The target is an RNA-binding protein from Candidatus Cloacimonadota: MKRVGKILEKVIKDLGIYKRFNEQKSLLYWNESVGDRISGKTKPLYAKNGKLIVEVENNVWMNELSFLKPEIIKKINQKIGSNAIDDILFFLKRG

The starting binder is a nanobody, numbered sequentially along its chain: QVQLQESGGGLVQPGGSLRLSCAASGRLSSDYDMSWFRQAPGKEREFVAVAPSGGGGTFYADSVQGRFTVSRDDAKNTVYLQMNSLKPEDTAVYYCAIFEFGSSGFADKYWGQGTQVTVSA

Structure prediction before any mutation:
């Protein structure tokens, strides 16, 4: 029973590490997934709990990026190879 | 509305340490992330560190990784920034910020007034 408990604890820990690792890959694939026009006006900061947090240079882009979210999320997850991200949250760089 | 009170800034020598604090008051949801940003003279504000709610780790800008540690005390609604091995390029006004996540798809962000950190011989 001790061996089974330790094996299960390691599997749960490894799955948690794997989840965080895949979430952080979203930062690496941001520019590629959104293209040159968007990448120059945005900066991904961190990801947690399936959400990618992105700083946006001005408020004109915040509403437009909300319309693009499903497509961006699909592209990011395709690059990662899993459904690591289920939402993107934006905030203004200067606001 | 939320108010943020920063403290702990000052003048230190290179290699020294400082600990910044930021206490939050007002109405907050249960899902908010507490963070630090900084702005050096003539430069854009830049992200430093964040301590998300609910655990799962802390995150840092590359320039401070390994030297700065962010932590939070949820009972006090307070975030801390322990800054070690300080360098002259760390000189900046340090701002506390809170990201509060709601149903709108946007994070509401609240700022403190800033505290000056100066690292010089």
């Amino acid at each position: 029973m001790k061996r089974v408990g330790k094996i299960l604890e390691k599997v749960i820990k490894d799955l948690g590490i794997y989840k965080r690792f895949n979430e952080q890959k979203s930062l690496l694939y941001w520019n590629e997934s959104v293209g040159d026009r968007i990448s120059g006006k945005t900066k991904p900061l961190y990801a947690k709990n399936g959400k990618l947090i992105v700083e946006v240079e001005n408020n004109v882009w915040m509403n437009e990026l909300s319309f693009l979210k499903p497509e961006i999320i699909k592209k990011i997850n395709q690059k990662i190879g899993s459904n690591a991200i289920d939402d993107i949250l934006f905030f203004l760089k200067r606001g | 509305q939320v108010q943020l009170q920063e403290s702990g800034g000052g003048l230190v020598q290179p290699g020294g340490s400082l600990r910044l604090s930021c206490a939050a008051s007002g109405r907050l949801s249960s899902d908010y992330d507490m963070s630090w940003f900084r702005q050096a003279p003539g430069k854009e504000r830049e992200f430093v560190a964040v301590a998300p709610s609910g655990g799962g780790g802390t995150f840092y800008a590359d320039s401070v990784q390994g030297r700065f540690t962010v932590s939070r005390d949820d009972a006090k609604n307070t975030v801390y920034l322990q800054m070690n091995s300080l360098k002259p390029e760390d000189t900046a006004v340090y701002y506390c910020a809170i990201f509060e996540f709601g149903s709108s798809g946007f994070a509401d962000k609240y700022w403190g007034q800033g505290t000056q950190v100066t690292v010089s011989a």

All structures and binding effects here are computed predictions that await experimental testing.

## Variant 1

Is predicted binding to the target worse or better with F106V?

Result: Far worse. In the binder's CDR3 loop, F106 rests against target M62 and F90, whereas valine yields no reliable model of the complex. Its short, branched side chain may fit this spot poorly.

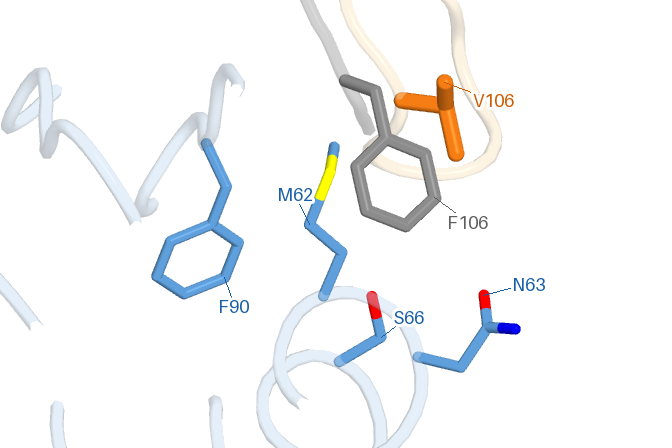
F106V overlaid on the reference pose near target M62, N63, S66 and F90, with the old side chain gray, the new orange and target residues blue. Only one of the repeated predictions is pictured each time, with dashes for its possible hydrogen bonds; the discussion ignores those that don't recur across predictions.

## Variant 2

Could G105N cost the binder some of its grip?

Result: Yes, the predicted grip loosens sharply. G105 in CDR3 only grazes target K69, I88, L89 and F90, yet with asparagine the binder cannot be placed confidently. The loop may need glycine's small size or flexibility.

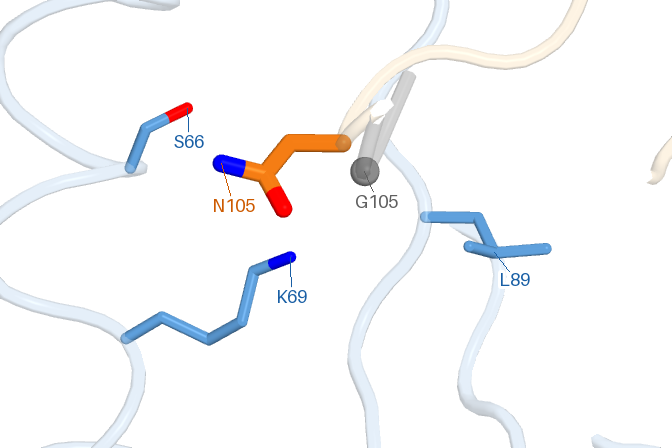
G105N beside target S66, K69 and L89.

## Variant 3

Claim: F59H makes a better binder than the reference. Agree or disagree?

Result: Disagree; predicted binding is about equal. In CDR2, histidine keeps the contact with target Y46 and replaces packing against target Q24 with a hydrogen bond. The trade appears even and is not kept.

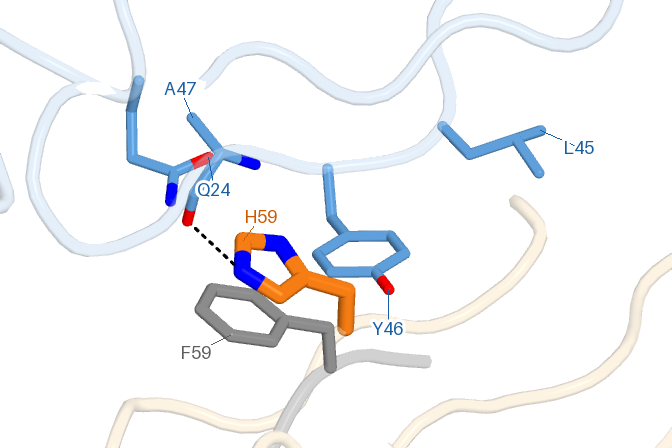
F59H beside target Q24, L45, Y46 and A47.

## Variant 4

Is F99Y expected to keep, gain or lose binding?

Result: Likely to lose a great deal. F99 in CDR3 lies against target Y46 and F91, and adding a hydroxyl leaves no convincing complex. There may be no room for a polar tip among these rings.

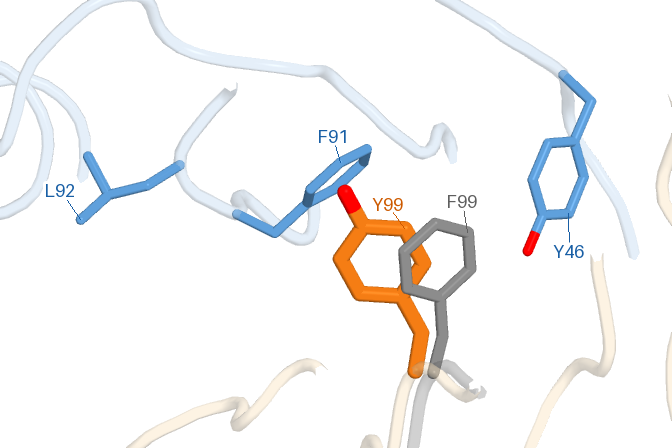
F99Y overlaid on the reference pose near target Y46, F91 and L92.

## Variant 5

Does F99M make this binder stickier?

Result: Yes, it is predicted to be stickier and becomes the reference. Methionine touches target Y46 and F91 just as phenylalanine does, so the contacts alone do not explain the gain. A flexible, nonpolar chain may settle against the rings more easily.

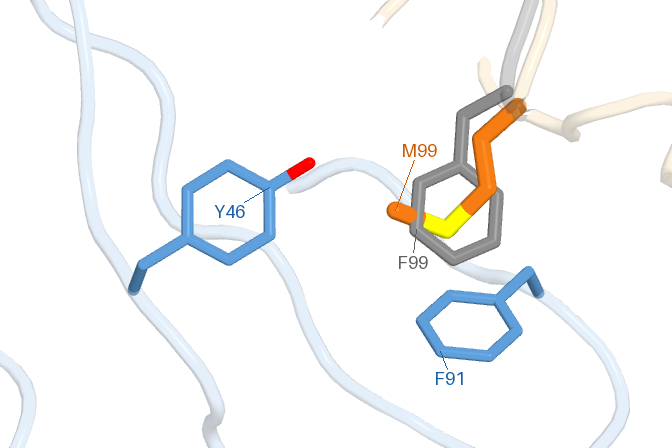
F99M beside target Y46 and F91.

## Variant 6

Is modelled binding worse or better with G56D+M99F+F106Y+K109Y?

Result: Much worse, with no dependable bound structure. In the reference, binder G56 hydrogen-bonds through its backbone to target R20, while binder K109 touches target F91 and G95 and bonds to the L92 backbone. The variant also undoes M99 and adds a hydroxyl near target M62 and F90, so no single cause can be identified.

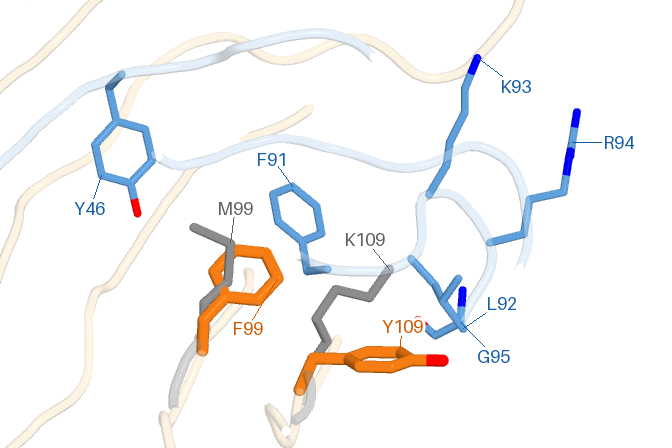
K109Y and M99F overlaid on the reference pose near target Y46 and F91 through G95.

## Variant 7

Could D31E+V50T+G56S+F101M weaken the binder's grip?

Result: Yes, the computed grip loosens greatly, and no trustworthy complex emerges. In the reference, binder D31 forms a salt bridge with target K48, while binder V50, G56 and F101 meet target Y46, R20 and the I53/L89 patch, respectively. Even conservative changes may add up, though any one could be responsible.

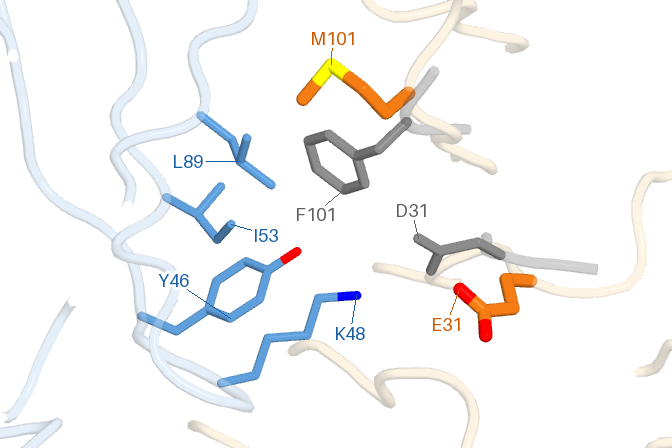
F101M and D31E overlaid on the reference pose near target Y46, K48, I53 and L89.

## Variant 8

Claim: A107G improves on the reference. Agree or disagree?

Result: Agree, it is predicted to bind better and is carried forward. This CDR3 position keeps its backbone hydrogen bond to the backbone of target F90. Binder F101 gains contact with target K48 and F91, and binder K109 forms a salt bridge with target E55, although binder F37 leaves target F91. Removing the methyl group may let the loop seat more closely.

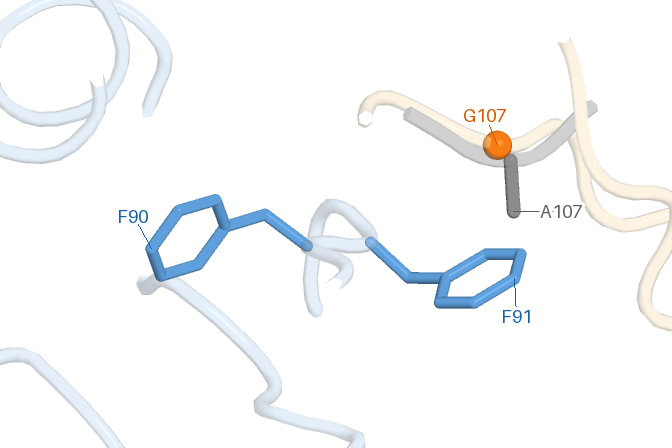
A107G beside target F90 and F91.

## Variant 9

Would you expect F59W to keep, gain or lose binding?

Result: Likely to gain, and W59 joins the reference. Phenylalanine here touches target R20, Q24, Y46, A47 and K48. Tryptophan gives up K48 but reaches E23 and L27 on the target's helix and hydrogen-bonds to its A47 backbone. A broader ring with an NH donor seems to suit this junction of helix and strand.

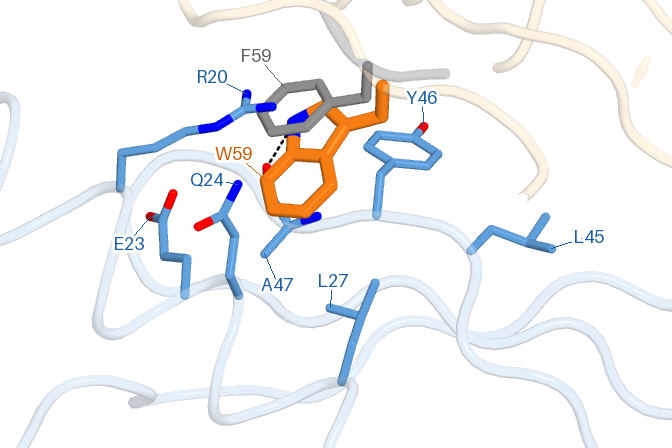
F59W among target R20, E23, Q24, L27, Y46 and A47.

## Variant 10

Is predicted binding worse or better with W59F+M99F+F106Y+G107A?

Result: Far worse, and the binder's placement becomes uncertain. Three favorable changes are undone, at the target's helix, its Y46/F91 rings and its F90 backbone. The effect of tyrosine near target M62 cannot be separated from those reversals.

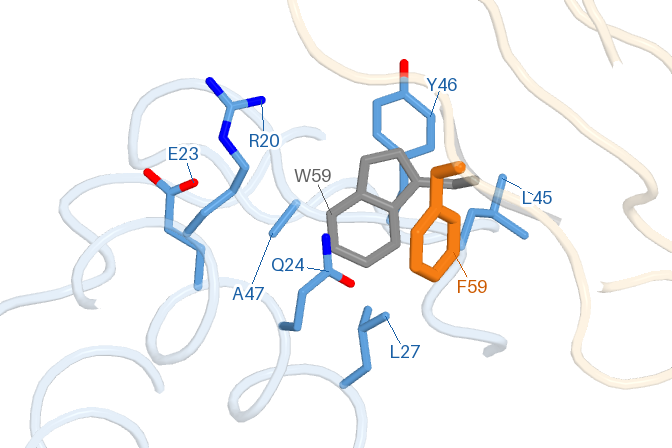
W59F among target R20, E23, Q24, L27, Y46 and A47.

## Variant 11

Could P52D cost the binder some grip?

Result: Yes, the modelled grip is much looser. P52 in CDR2 sits against target Y46 and K48. Aspartate trades that packing for a salt bridge to K48, and binder D33 also loses its packing against both residues. With binder D31 and D33 already nearby, another acid may crowd the site with negative charge.

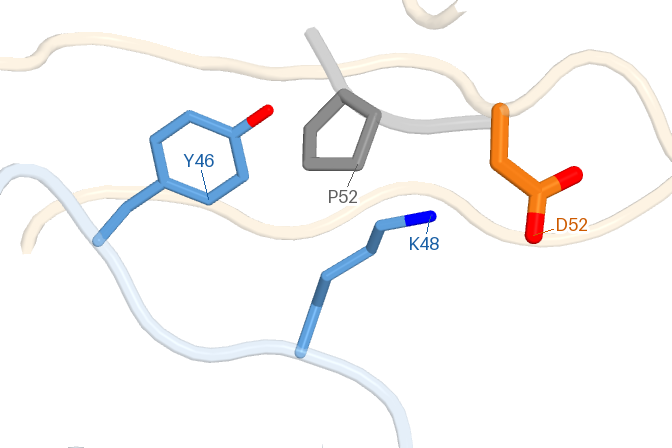
P52D beside target Y46 and K48.

## Variant 12

Claim: P52Q+G57Q+F106N+D108K binds better than the reference. Agree or disagree?

Result: Agree, predicted binding improves, and all four changes are kept. Binder Q52 preserves the packing against target Y46 and K48 and adds a hydrogen bond to the A47 backbone. Binder Q57 turns a glancing contact with target R20 into a hydrogen bond.

In CDR3, N106 keeps target M62 but loses F90, K108 now brushes target F91, and M99 parts from target Y46. The new CDR2 bonds may outweigh the losses, but no change is tested alone.

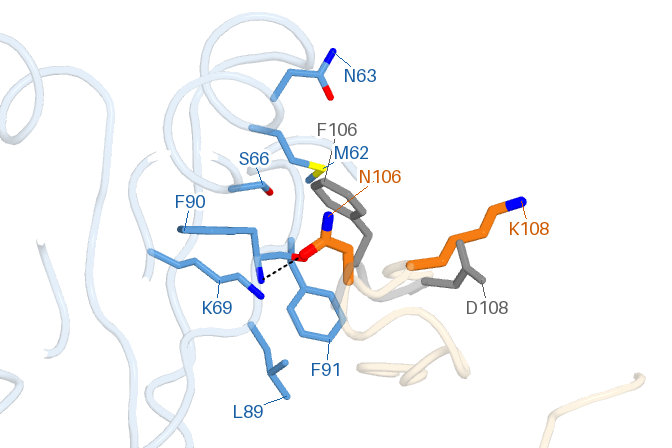
F106N and D108K near target M62, S66, F90 and F91.

## Variant 13

Should F101R be expected to keep, gain or lose binding?

Result: Likely to lose heavily. F101 in CDR3 covers target K48, I53, L89 and F91, and arginine gives no credible bound arrangement. A positive charge probably sits badly on a mostly hydrophobic patch bordered by lysine.

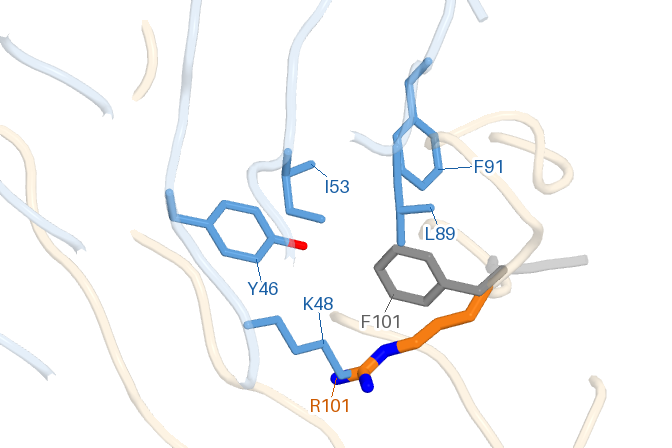
F101R overlaid on the reference pose near target K48, I53, L89 and F91.

## Variant 14

Does W59F+E100D+N106Q+K109R make the binder stickier?

Result: No, it is predicted to be far less sticky. Binder F59 retains target Q24, L27 and Y46 but loses R20, E23 and the A47 bond. Binder D100 still skims target F91, Q106 still meets target M62, and R109 keeps the salt bridge to target E55. Losing tryptophan is a plausible contributor, given variant 9, but is not isolated here.

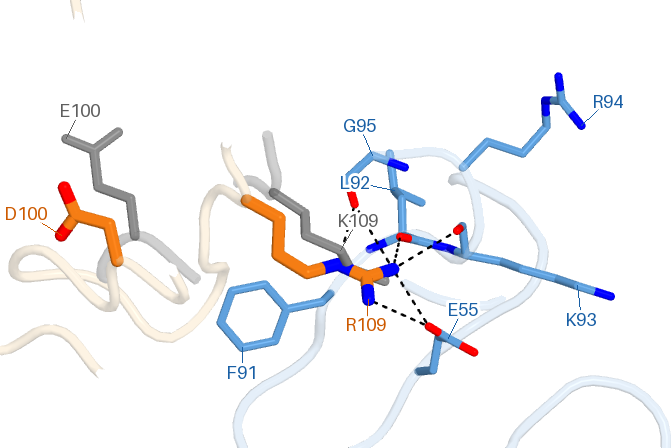
K109R and E100D near target E55 and F91 through G95.

## Variant 15

Is computed binding worse or better with V50T+Q57N+N106E+G107D?

Result: Much worse, without a reliable complex to inspect. In the reference, these binder positions meet target Y46, R20, M62 and F90, respectively. Two acids beside nonpolar M62 and F90 may be costly, and a shorter amide may miss R20, but the individual effects are unknown.

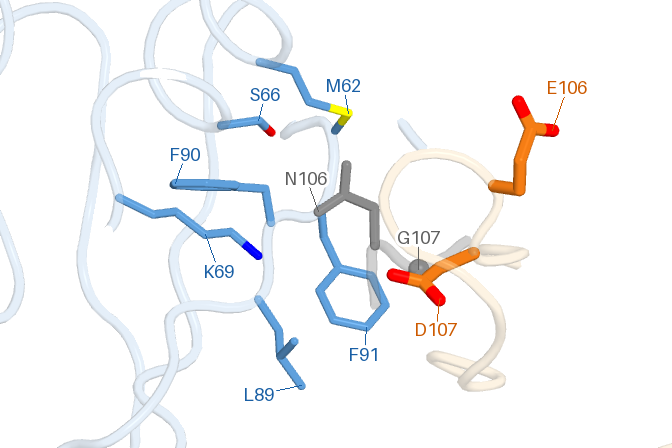
G107D and N106E overlaid on the reference pose near target M62, K69, L89, F90 and F91.

## Variant 16

Could Q52A+T58Q+E100G+N106M loosen the binder's hold?

Result: Yes, the predicted hold weakens greatly. Binder A52 loses target Y46 and the A47 bond and scarcely reaches target K48, which also loses its bonds to binder D31 and S53. Binder Q58 keeps its backbone bond to target R20, M106 stays against target M62, and G100 drops a faint contact with target F91. Disruption around K48 may explain the loss, though no change is isolated.

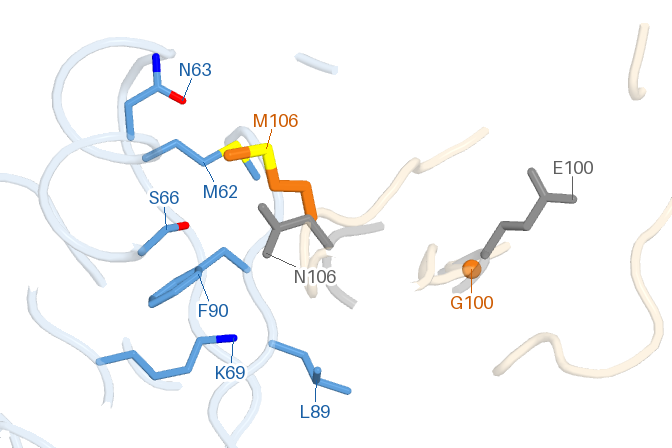
N106M and E100G near target M62, S66, L89 and F90.

## Variant 17

Claim: G107F makes a better binder than the reference. Agree or disagree?

Result: Disagree; it is predicted to bind far worse. Binder G107 pairs with the backbone of target F90, and phenylalanine leaves no well-defined complex. Since glycine also beats alanine, this close approach probably leaves little room for a side chain.

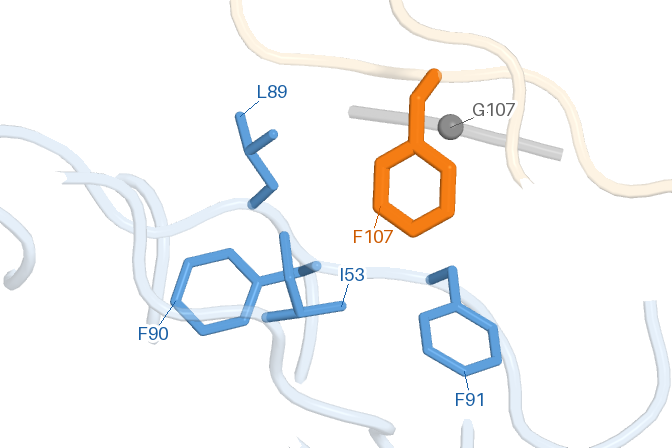
G107F beside target I53, L89, F90 and F91.

## What the target wants

The best design is variant 12, which carries P52Q+G57Q+F59W+F99M+F106N+A107G+D108K and is predicted to bind far better than the start: QVQLQESGGGLVQPGGSLRLSCAASGRLSSDYDMSWFRQAPGKEREFVAVAQSGGGQTWYADSVQGRFTVSRDDAKNTVYLQMNSLKPEDTAVYYCAIMEFGSSGNGKKYWGQGTQVTVSA

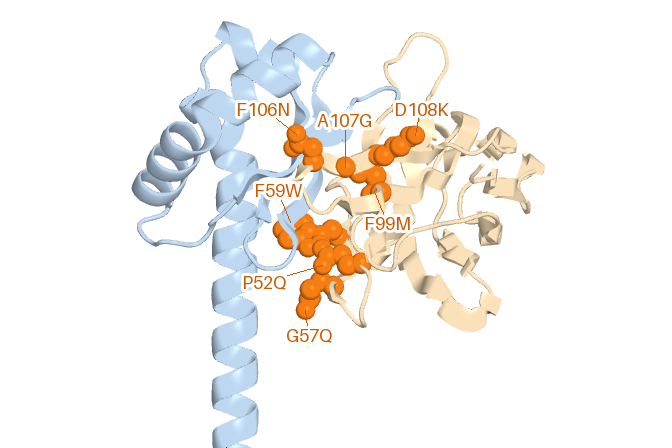
The final complex, with the target pale blue, the binder pale orange and side chains that differ from the start as orange spheres.

The predictions favor a binder that covers the target's strands around Y46, I53, L89 and F91 with nonpolar side chains, notably flexible methionine at 99 and phenylalanine at 101. They prefer tryptophan at 59, spanning the target's helix and strand, and glycine at 105 and 107, where CDR3 approaches target F90. Binder F37, F47 and V50 add packing around target L45 and Y46.

Polar contacts surround this modelled core. Binder D31 and D33 pair with target K48, and binder K109 engages target E55 and the backbone of the target's tail. Neutral amides at 52, 57 and 106 suit the target's A47 backbone, R20 and M62, although they are supported only as a group with K108.

The predictions argue against aspartate at binder position 52, tyrosine at 99, arginine at 101, asparagine at 105, valine at 106 and bulk at 107. They favor adding polar bonds where the close packing can be preserved.